The target is a KTSC domain-containing protein from Paenibacillus.

Target sequence: MLVPVESKQIAFCSYNEDEASLYLYYHTGDVAIFSSIGKTDYQTVIDSPNRYDTLMSLMKKCQSEEQLHSMFPGYEQK

Starting nanobody, numbered sequentially along the chain: QVQLQESGGGLVQAGGSLRLSCAASGSSLDIYNVGWYRQAPGKEREQVAGITFGGSTRYADSVKGRFTISRDNDTVYLQMNSLKPEDTAVYYCAAVLASFRPPPPGSEYWGQGTQVTVSS

A model of the two together, with the target as the first chain:
Amino acid sequence: MLVPVESKQIAFCSYNEDEASLYLYYHTGDVAIFSSIGKTDYQTVIDSPNRYDTLMSLMKKCQSEEQLHSMFPGYEQK
Amino acid sequence: QVQLQESGGGLVQAGGSLRLSCAASGSSLDIYNVGWYRQAPGKEREQVAGITFGGSTRYADSVKGRFTISRDNDTVYLQMNSLKPEDTAVYYCAAVLASFRPPPPGSEYWGQGTQVTVSS
């Protein structure tokens, strides 16, 4: 089920309970997937008066620094 | 579709400083991991620095202590201090959408580049 986010950047979000995954649908046509997102965190986003800001806070809270190496094409440090 | 534009390049004497900026049209950069890259004539493009959308940073050994990557909501910066002639190159920013999954090959957006020339 697509839920509108009403922002310049993100058009919709959806949540898959079986995967515990949050899907973000950007106005650019890009889709980002964030795993290990609890249903309670998702509900907080949906109920928020500013879904975009709440989504950004949630995603930043869940990001680990180990992912830095895999998030830049061709970027590699020892 | 995201279009990136670098600015702040130019000619500077060795030991000098420049500040590069990377801005997007059509979107903000706040949801992107952004990197700075450079390519000198006849050489391969190399990574200089990167910053995640959450603010974590990484640097190439050749620039540690001299260059600082930073960001605000819409713009990513590269502060370049103690410049050397070997820093002469075209500098590019590149952005990839933040995700917990590795980005697909070719999914990054690239700027057109800005020339940095360091004279001795």

Every structure and binding outcome here is a computed prediction, and none has been measured.

Round 1. The starting binder, the initial baseline, has no reliable pose, so the contacts of its Asn33 (CDR1), Thr52 (CDR2) and Glu108 (CDR3) are unknown. Is N33I/T52F/E108Y an improvement for binding the target?

Prediction: No, it's a step backward. Trading these polar side chains for more hydrophobic ones still yields no dependable pose, so no contacts explain the decline.

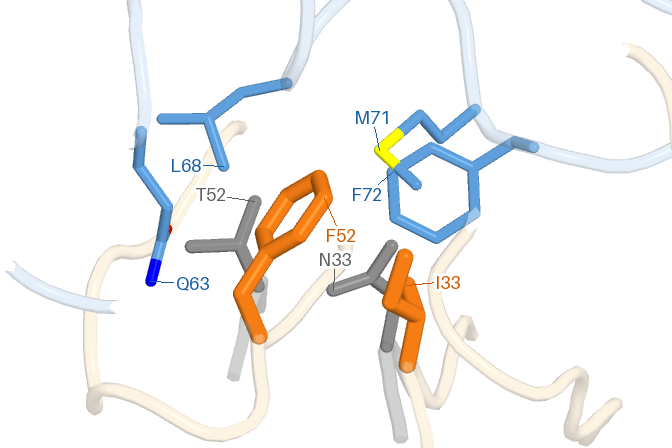
T52F and N33I near target Gln63, Leu68, Met71 and Phe72, with old side chains gray, new ones orange and target residues blue. Each close-up shows one of several predicted models, with close polar atoms joined by dashes; a bond that most other predictions lack is treated as absent in the text.

Round 2. The binder's Phe100 and Pro104, in CDR3, also have no established contacts. Does binding rise after F100I/P104L?

Prediction: Yes, it rises, and this becomes the baseline. Ile100 lies against target Ile33, Phe34 and Ser35, forming a backbone-to-backbone hydrogen bond with Ile33, while Leu104 finds no consistent partner. Pairing with this target strand may anchor the loop, though neither replacement is tested alone.

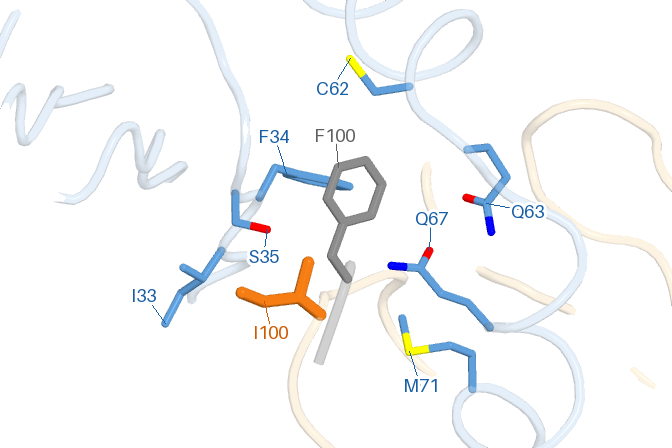
F100I beside target Ile33, Phe34 and Ser35.

Round 3. Binder Val34 (CDR1) and Gly50 (CDR2) only graze target Phe72. What is the expected affinity change for V34L/G50R?

Prediction: A large decrease. No reliable pose remains. A long, charged arginine may not fit where glycine sat, but the two effects cannot be separated.

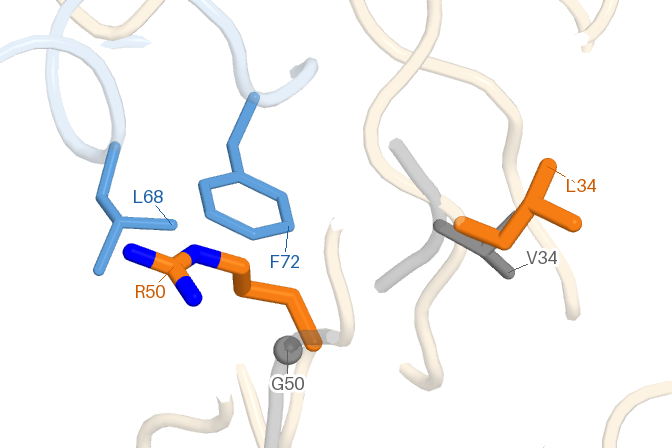
G50R and V34L overlaid on the earlier pose, near target Leu68 and Phe72.

Round 4. Binder Phe53, in CDR2, rests on target Phe34, Met59 and Lys60. True or false: relative to the baseline, F53I would favor binding.

Prediction: True, and F53I is kept. The pose shifts, placing Ile53 against target Met59, Lys60 and Gln63. Binder Asn33 now hydrogen-bonds to target Gln63 instead of the Met71 backbone. A compact hydrophobic side chain probably fits this helix surface better than a ring.

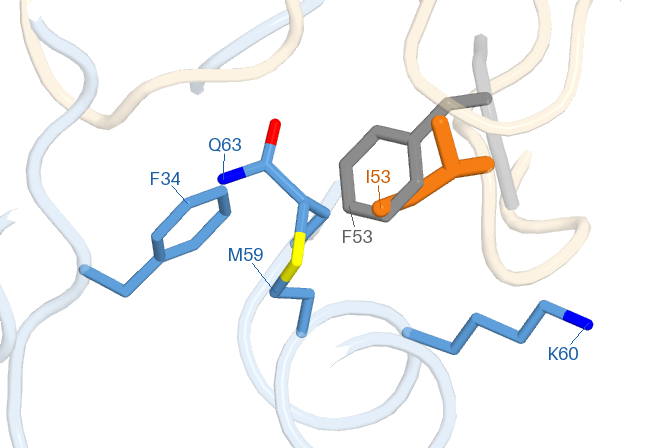
F53I among target Phe34, Met59, Lys60 and Gln63.

Round 5. Binder Ile31 (CDR1) contacts target Gln9, Tyr26 and Met56. Binder Arg58 (CDR2) lies along target Glu65, Leu68 and His69, hydrogen-bonding to the histidine, and binder Ile100 pairs with target Ile33. Does I31V/R58T/I100K improve on the baseline?

Prediction: Yes, an improvement, and all three carry forward. Val31 exchanges target Met56 for Tyr52, and Thr58 hydrogen-bonds to target Glu65. Lys100 keeps the backbone pairing while lying on target Phe34 and Cys62. Binder Asp30 also gains hydrogen bonds to target Gln9 and Tyr52. These polar links may explain the gain, which belongs to the set as a whole.

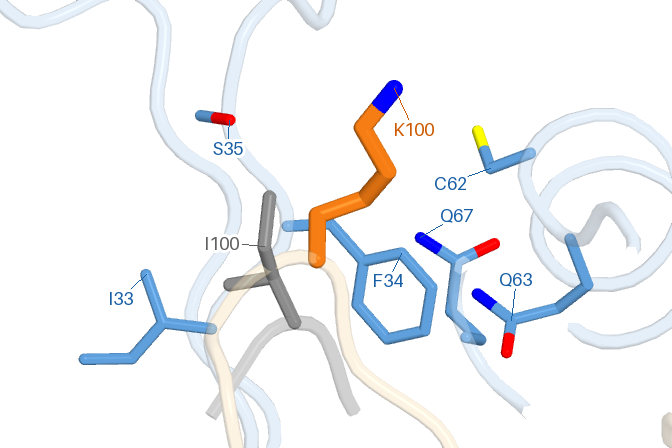
I100K near target Ile33, Phe34 and Cys62.

Round 6. Binder Asp30, in CDR1, hydrogen-bonds to target Gln9 and Tyr52, while binder Thr57, in CDR2, brushes target Glu65 and Leu68. Does binding rise after D30W/T57S?

Prediction: No, it falls sharply, and the pose becomes uncertain. Tryptophan cannot accept hydrogen bonds as a carboxylate does, making it the likelier cause, although Ser57 may contribute.

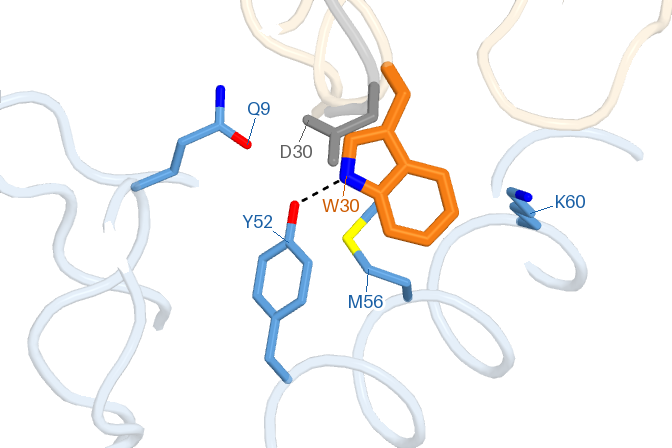
D30W near target Gln9, Tyr52, Met56 and Lys60.

Round 7. The baseline retains Asp30 with those hydrogen bonds, and its CDR1 neighbor Asn33 hydrogen-bonds to target Gln63. What affinity change is expected for D30W/N33P?

Prediction: A large decrease, with no dependable pose. Neither new side chain can reproduce the original bonds, and proline may also distort the loop.

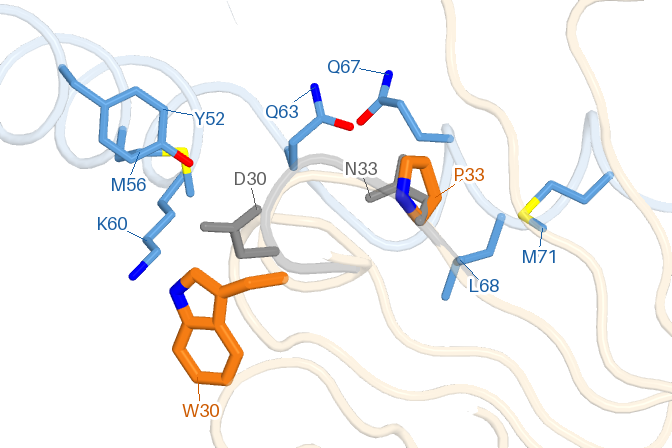
D30W and N33P overlaid on the earlier pose, near target Tyr52 and Gln63.

Round 8. Binder Tyr32 (CDR1) lightly contacts target Thr28, and binder Ile51 (CDR2) grazes target Leu68. True or false: Y32N/I51R would favor binding.

Prediction: False; it would disfavor binding. Neither new residue holds a lasting contact, and binder Asp30 loses its bonds to target Gln9 and Tyr52. The original residues may help by supporting the loops, as position 51 usually faces a nanobody's core.

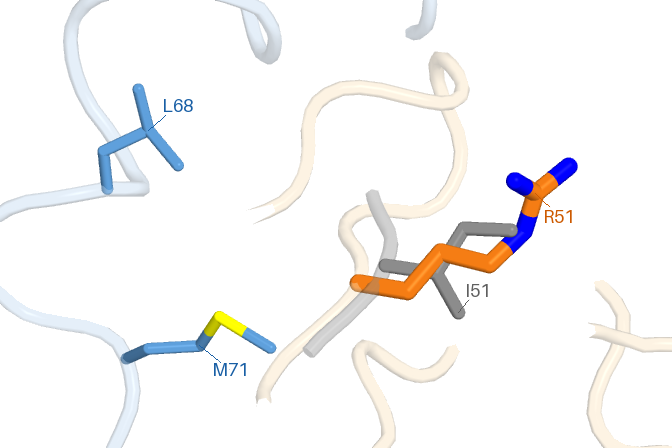
I51R near target Leu68 and Met71.

Round 9. Binder Ile53 sits against target Met59, Lys60 and Gln63. Is the I53T variant an improvement over the baseline?

Prediction: No, it's a long step backward, leaving no reliable pose. Threonine is branched like isoleucine but smaller and polar. Since phenylalanine also gives a pose, this site appears to need a hydrophobic side chain, with isoleucine the best fit tried.

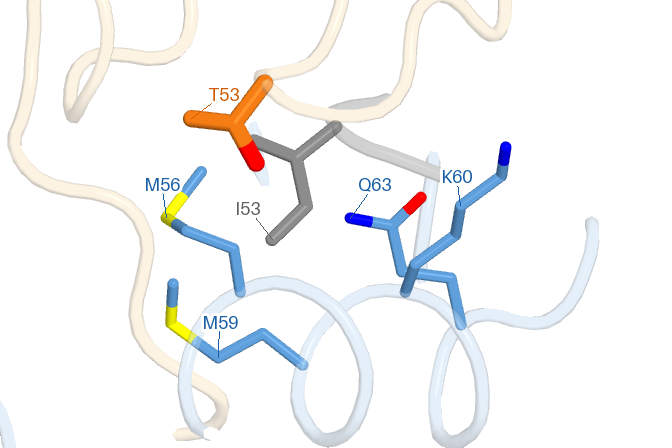
I53T beside target Met56, Met59, Lys60 and Gln63.

Round 10. Binder Ala98, in CDR3, touches target Gln63. Does binding rise after A98V?

Prediction: No, it stays flat, and alanine remains. Val98 meets target Phe34 in a shifted pose. Binder Asn33 gains contact with target Met71, but binder Thr52 leaves target Leu68 and binder Ile53 leaves target Gln63. Gains and losses seem to cancel.

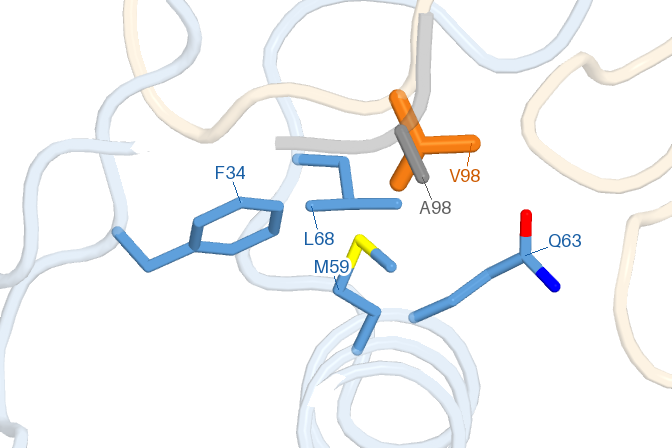
A98V near target Phe34 and Gln63.

Round 11. Binder Asp30 hydrogen-bonds to target Gln9 and Tyr52, and binder Thr58 hydrogen-bonds to target Glu65 while touching Leu68. What is the expected affinity change for D30F/T58A?

Prediction: A large decrease. Phe30 settles against target Tyr52, Met56 and Lys60, and Ala58 against target Glu65 and Tyr75. The new packing apparently cannot make up for the lost hydrogen bonds. Every aromatic replacement at position 30 fares badly, though always with a second change.

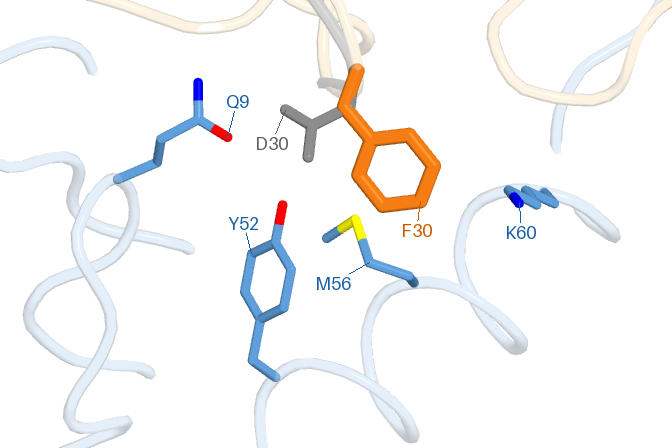
D30F among target Gln9, Tyr52, Met56 and Lys60.

Round 12. Binder Asn33 hydrogen-bonds to target Gln63, binder Thr52 rests on target Gln63 and Leu68, and binder Leu97 (CDR3) on target Tyr26 and Ala32. True or false: N33D/T52N/L97F would favor binding.

Prediction: False; it would strongly disfavor binding. Asp33 loses the bond and touches target Met71. Asn52 bonds to the backbone of target Gln63 but gives up Leu68, while Phe97 contacts target Tyr26 and Asp30. Placing a charge beside methionine may be costly, but any of the three could be responsible.

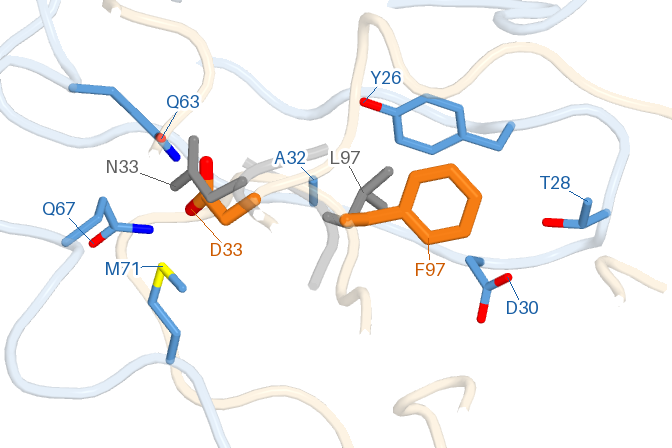
L97F and N33D near target Tyr26, Asp30, Gln63 and Met71.

Round 13. Binder Thr52 still rests on target Gln63 and Leu68, and binder Leu97 on target Tyr26 and Ala32. Does T52I/L97F improve on the baseline?

Prediction: No, it's a major step backward. Ile52 adds target Phe72 to its partners, but Phe97 touches only target Asp30, and binder Ile53 loses target Lys60. Phe97 is shared with round 12, suggesting that the ring fits poorly, although position 52 changes both times.

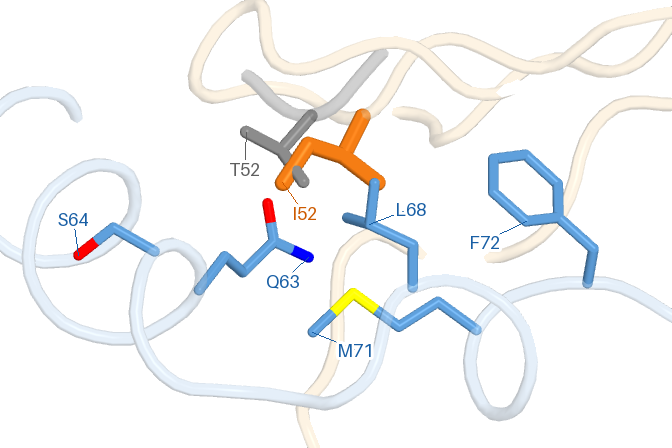
T52I beside target Gln63, Leu68 and Phe72.

Round 14. Binder Thr57 brushes target Glu65 and Leu68. Binder Ser99, in CDR3, lies on target Ala32 and hydrogen-bonds through its backbone to target Gln63. Does binding rise after T57Y/S99E?

Prediction: Yes, it rises, and both replacements join the baseline. Tyr57 stays peripheral, whereas Glu99 keeps serine's contacts and adds a hydrogen bond to the backbone of target Ile33. Binder Lys100 extends its backbone pairing to target Ser35. A firmer hold on this strand is a plausible reason, though Glu99 is not tested alone.

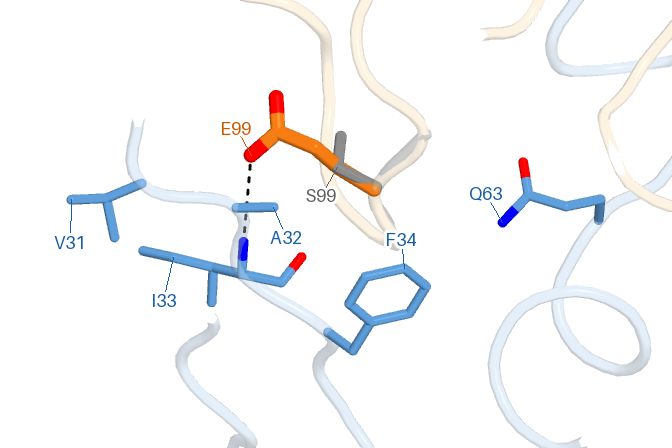
S99E near target Ala32, Ile33 and Gln63.

Round 15. Binder Gly54, in CDR2, makes glancing contact with target Lys60 and Gln63. What affinity change is expected for G54Y?

Prediction: A large decrease, with no trustworthy pose. The ring may lack room beside the target helix, or the turn may need backbone angles that glycine adopts most easily.

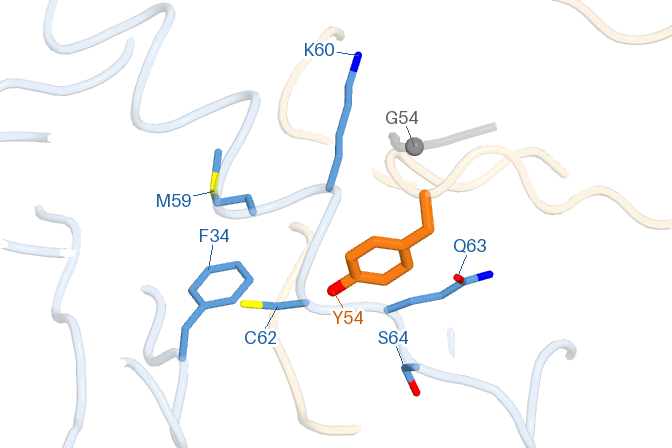
G54Y near target Lys60, Gln63 and Ser64.

Round 16. Binder Ser56 (CDR2) touches target Ser64, and binder Arg101 (CDR3) lies on target Ile33. True or false: S56P/R101E would favor binding.

Prediction: False; it would greatly disfavor binding. The binder no longer settles into a clear pose. Proline could strain CDR2, or the charge reversal could disturb CDR3.

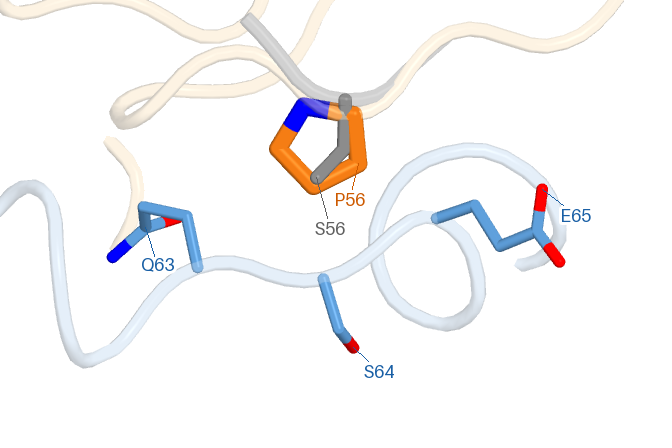
S56P overlaid on the earlier pose, beside target Gln63, Ser64 and Glu65.

Round 17. Binder Arg101 still lies on target Ile33. Is R101G an improvement over the baseline?

Prediction: No, it's on par, and arginine stays. Gly101 merely grazes target Ser35. The arginine side chain seems dispensable, so its loss alone probably does not explain round 16.

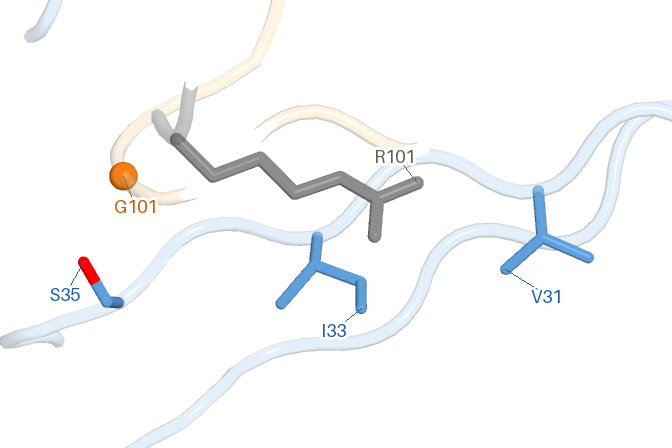
R101G near target Val31, Ile33 and Ser35.

Round 18. Binder Val34 lightly touches target Met71. Does binding rise after V34M?

Prediction: No, it stays flat, and valine is retained. Met34 only skims target Leu68 and Met71, and a new salt bridge from binder Glu44 to target Lys78 brings no evident benefit. This tolerance of a larger side chain hints that G50R is the main problem in round 3.

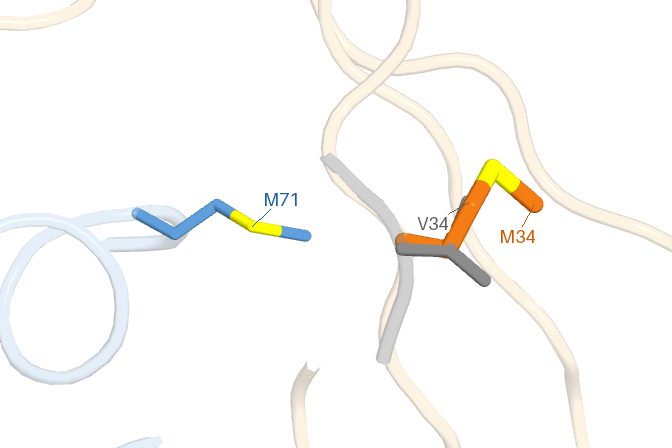
V34M near target Met71.

Round 19. Binder Ala95, at the base of CDR3, grazes target Phe72, and binder Arg101 contacts target Ile33. What is the expected affinity change for A95L/R101M?

Prediction: A large decrease. The pose shifts, Leu95 has no stable partner, and Met101 only brushes target Pro73. Hydrogen bonds from binder Asp30 to target Tyr52 and from binder Asn33 to target Gln63 disappear. Since position 101 tolerates glycine, crowding by Leu95 is the likelier cause, though unproven.

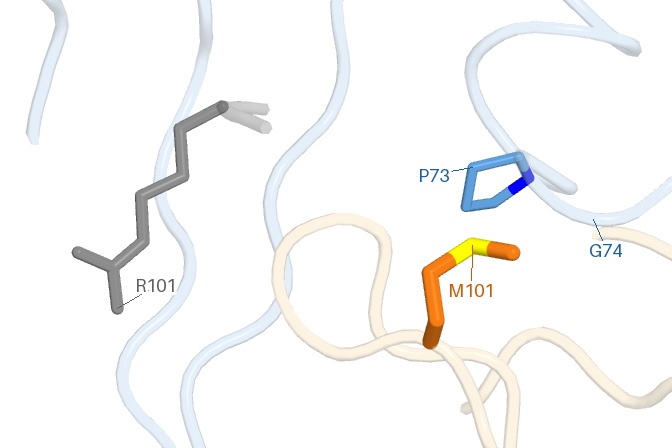
R101M near target Pro73 and Gly74, with the old binder overlaid on the new pose.

The best design is the baseline from round 14, carrying I31V/F53I/T57Y/R58T/S99E/F100K/P104L. It is predicted to bind far better than the start, with moderate confidence in its interface.

Final sequence: QVQLQESGGGLVQAGGSLRLSCAASGSSLDVYNVGWYRQAPGKEREQVAGITIGGSYTYADSVKGRFTISRDNDTVYLQMNSLKPEDTAVYYCAAVLAEKRPPLPGSEYWGQGTQVTVSS

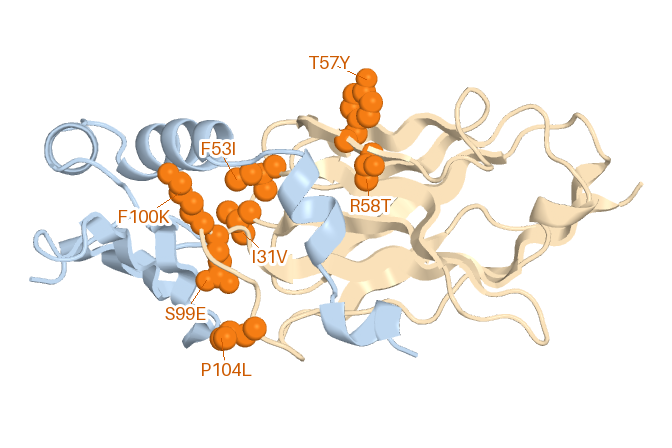
The final complex, with the target pale blue, the binder pale orange and side chains that differ from the start as orange spheres.

The predictions favor a binder whose CDR3 follows the target strand from Ala32 to Ser35, with Glu99 and Lys100 hydrogen-bonding to its backbone. In CDR2, they favor hydrophobic Ile53 against target Met59, Lys60 and Gln63, with glycine at 54 and threonine at 52 and 58 beside target Leu68. CDR1 appears to need small polar partners, Asp30 for target Gln9 and Tyr52 and Asn33 for target Gln63. Binder Val31 and Leu97 supply aliphatic packing on target Tyr26, while binder Tyr37, Val96, Pro103 and Trp110, none of them varied, cover the largely hydrophobic stretch from target Met71 to Tyr75.

The clearest things to avoid, each predicted from a single replacement, are threonine at binder position 53 and tyrosine at 54. Combined replacements also argue, less directly, against aromatic rings at 30 and 97, proline at 33 and 56, arginine at 50 and 51, and leucine at 95. Light contact with the target is no guarantee of room for a larger side chain.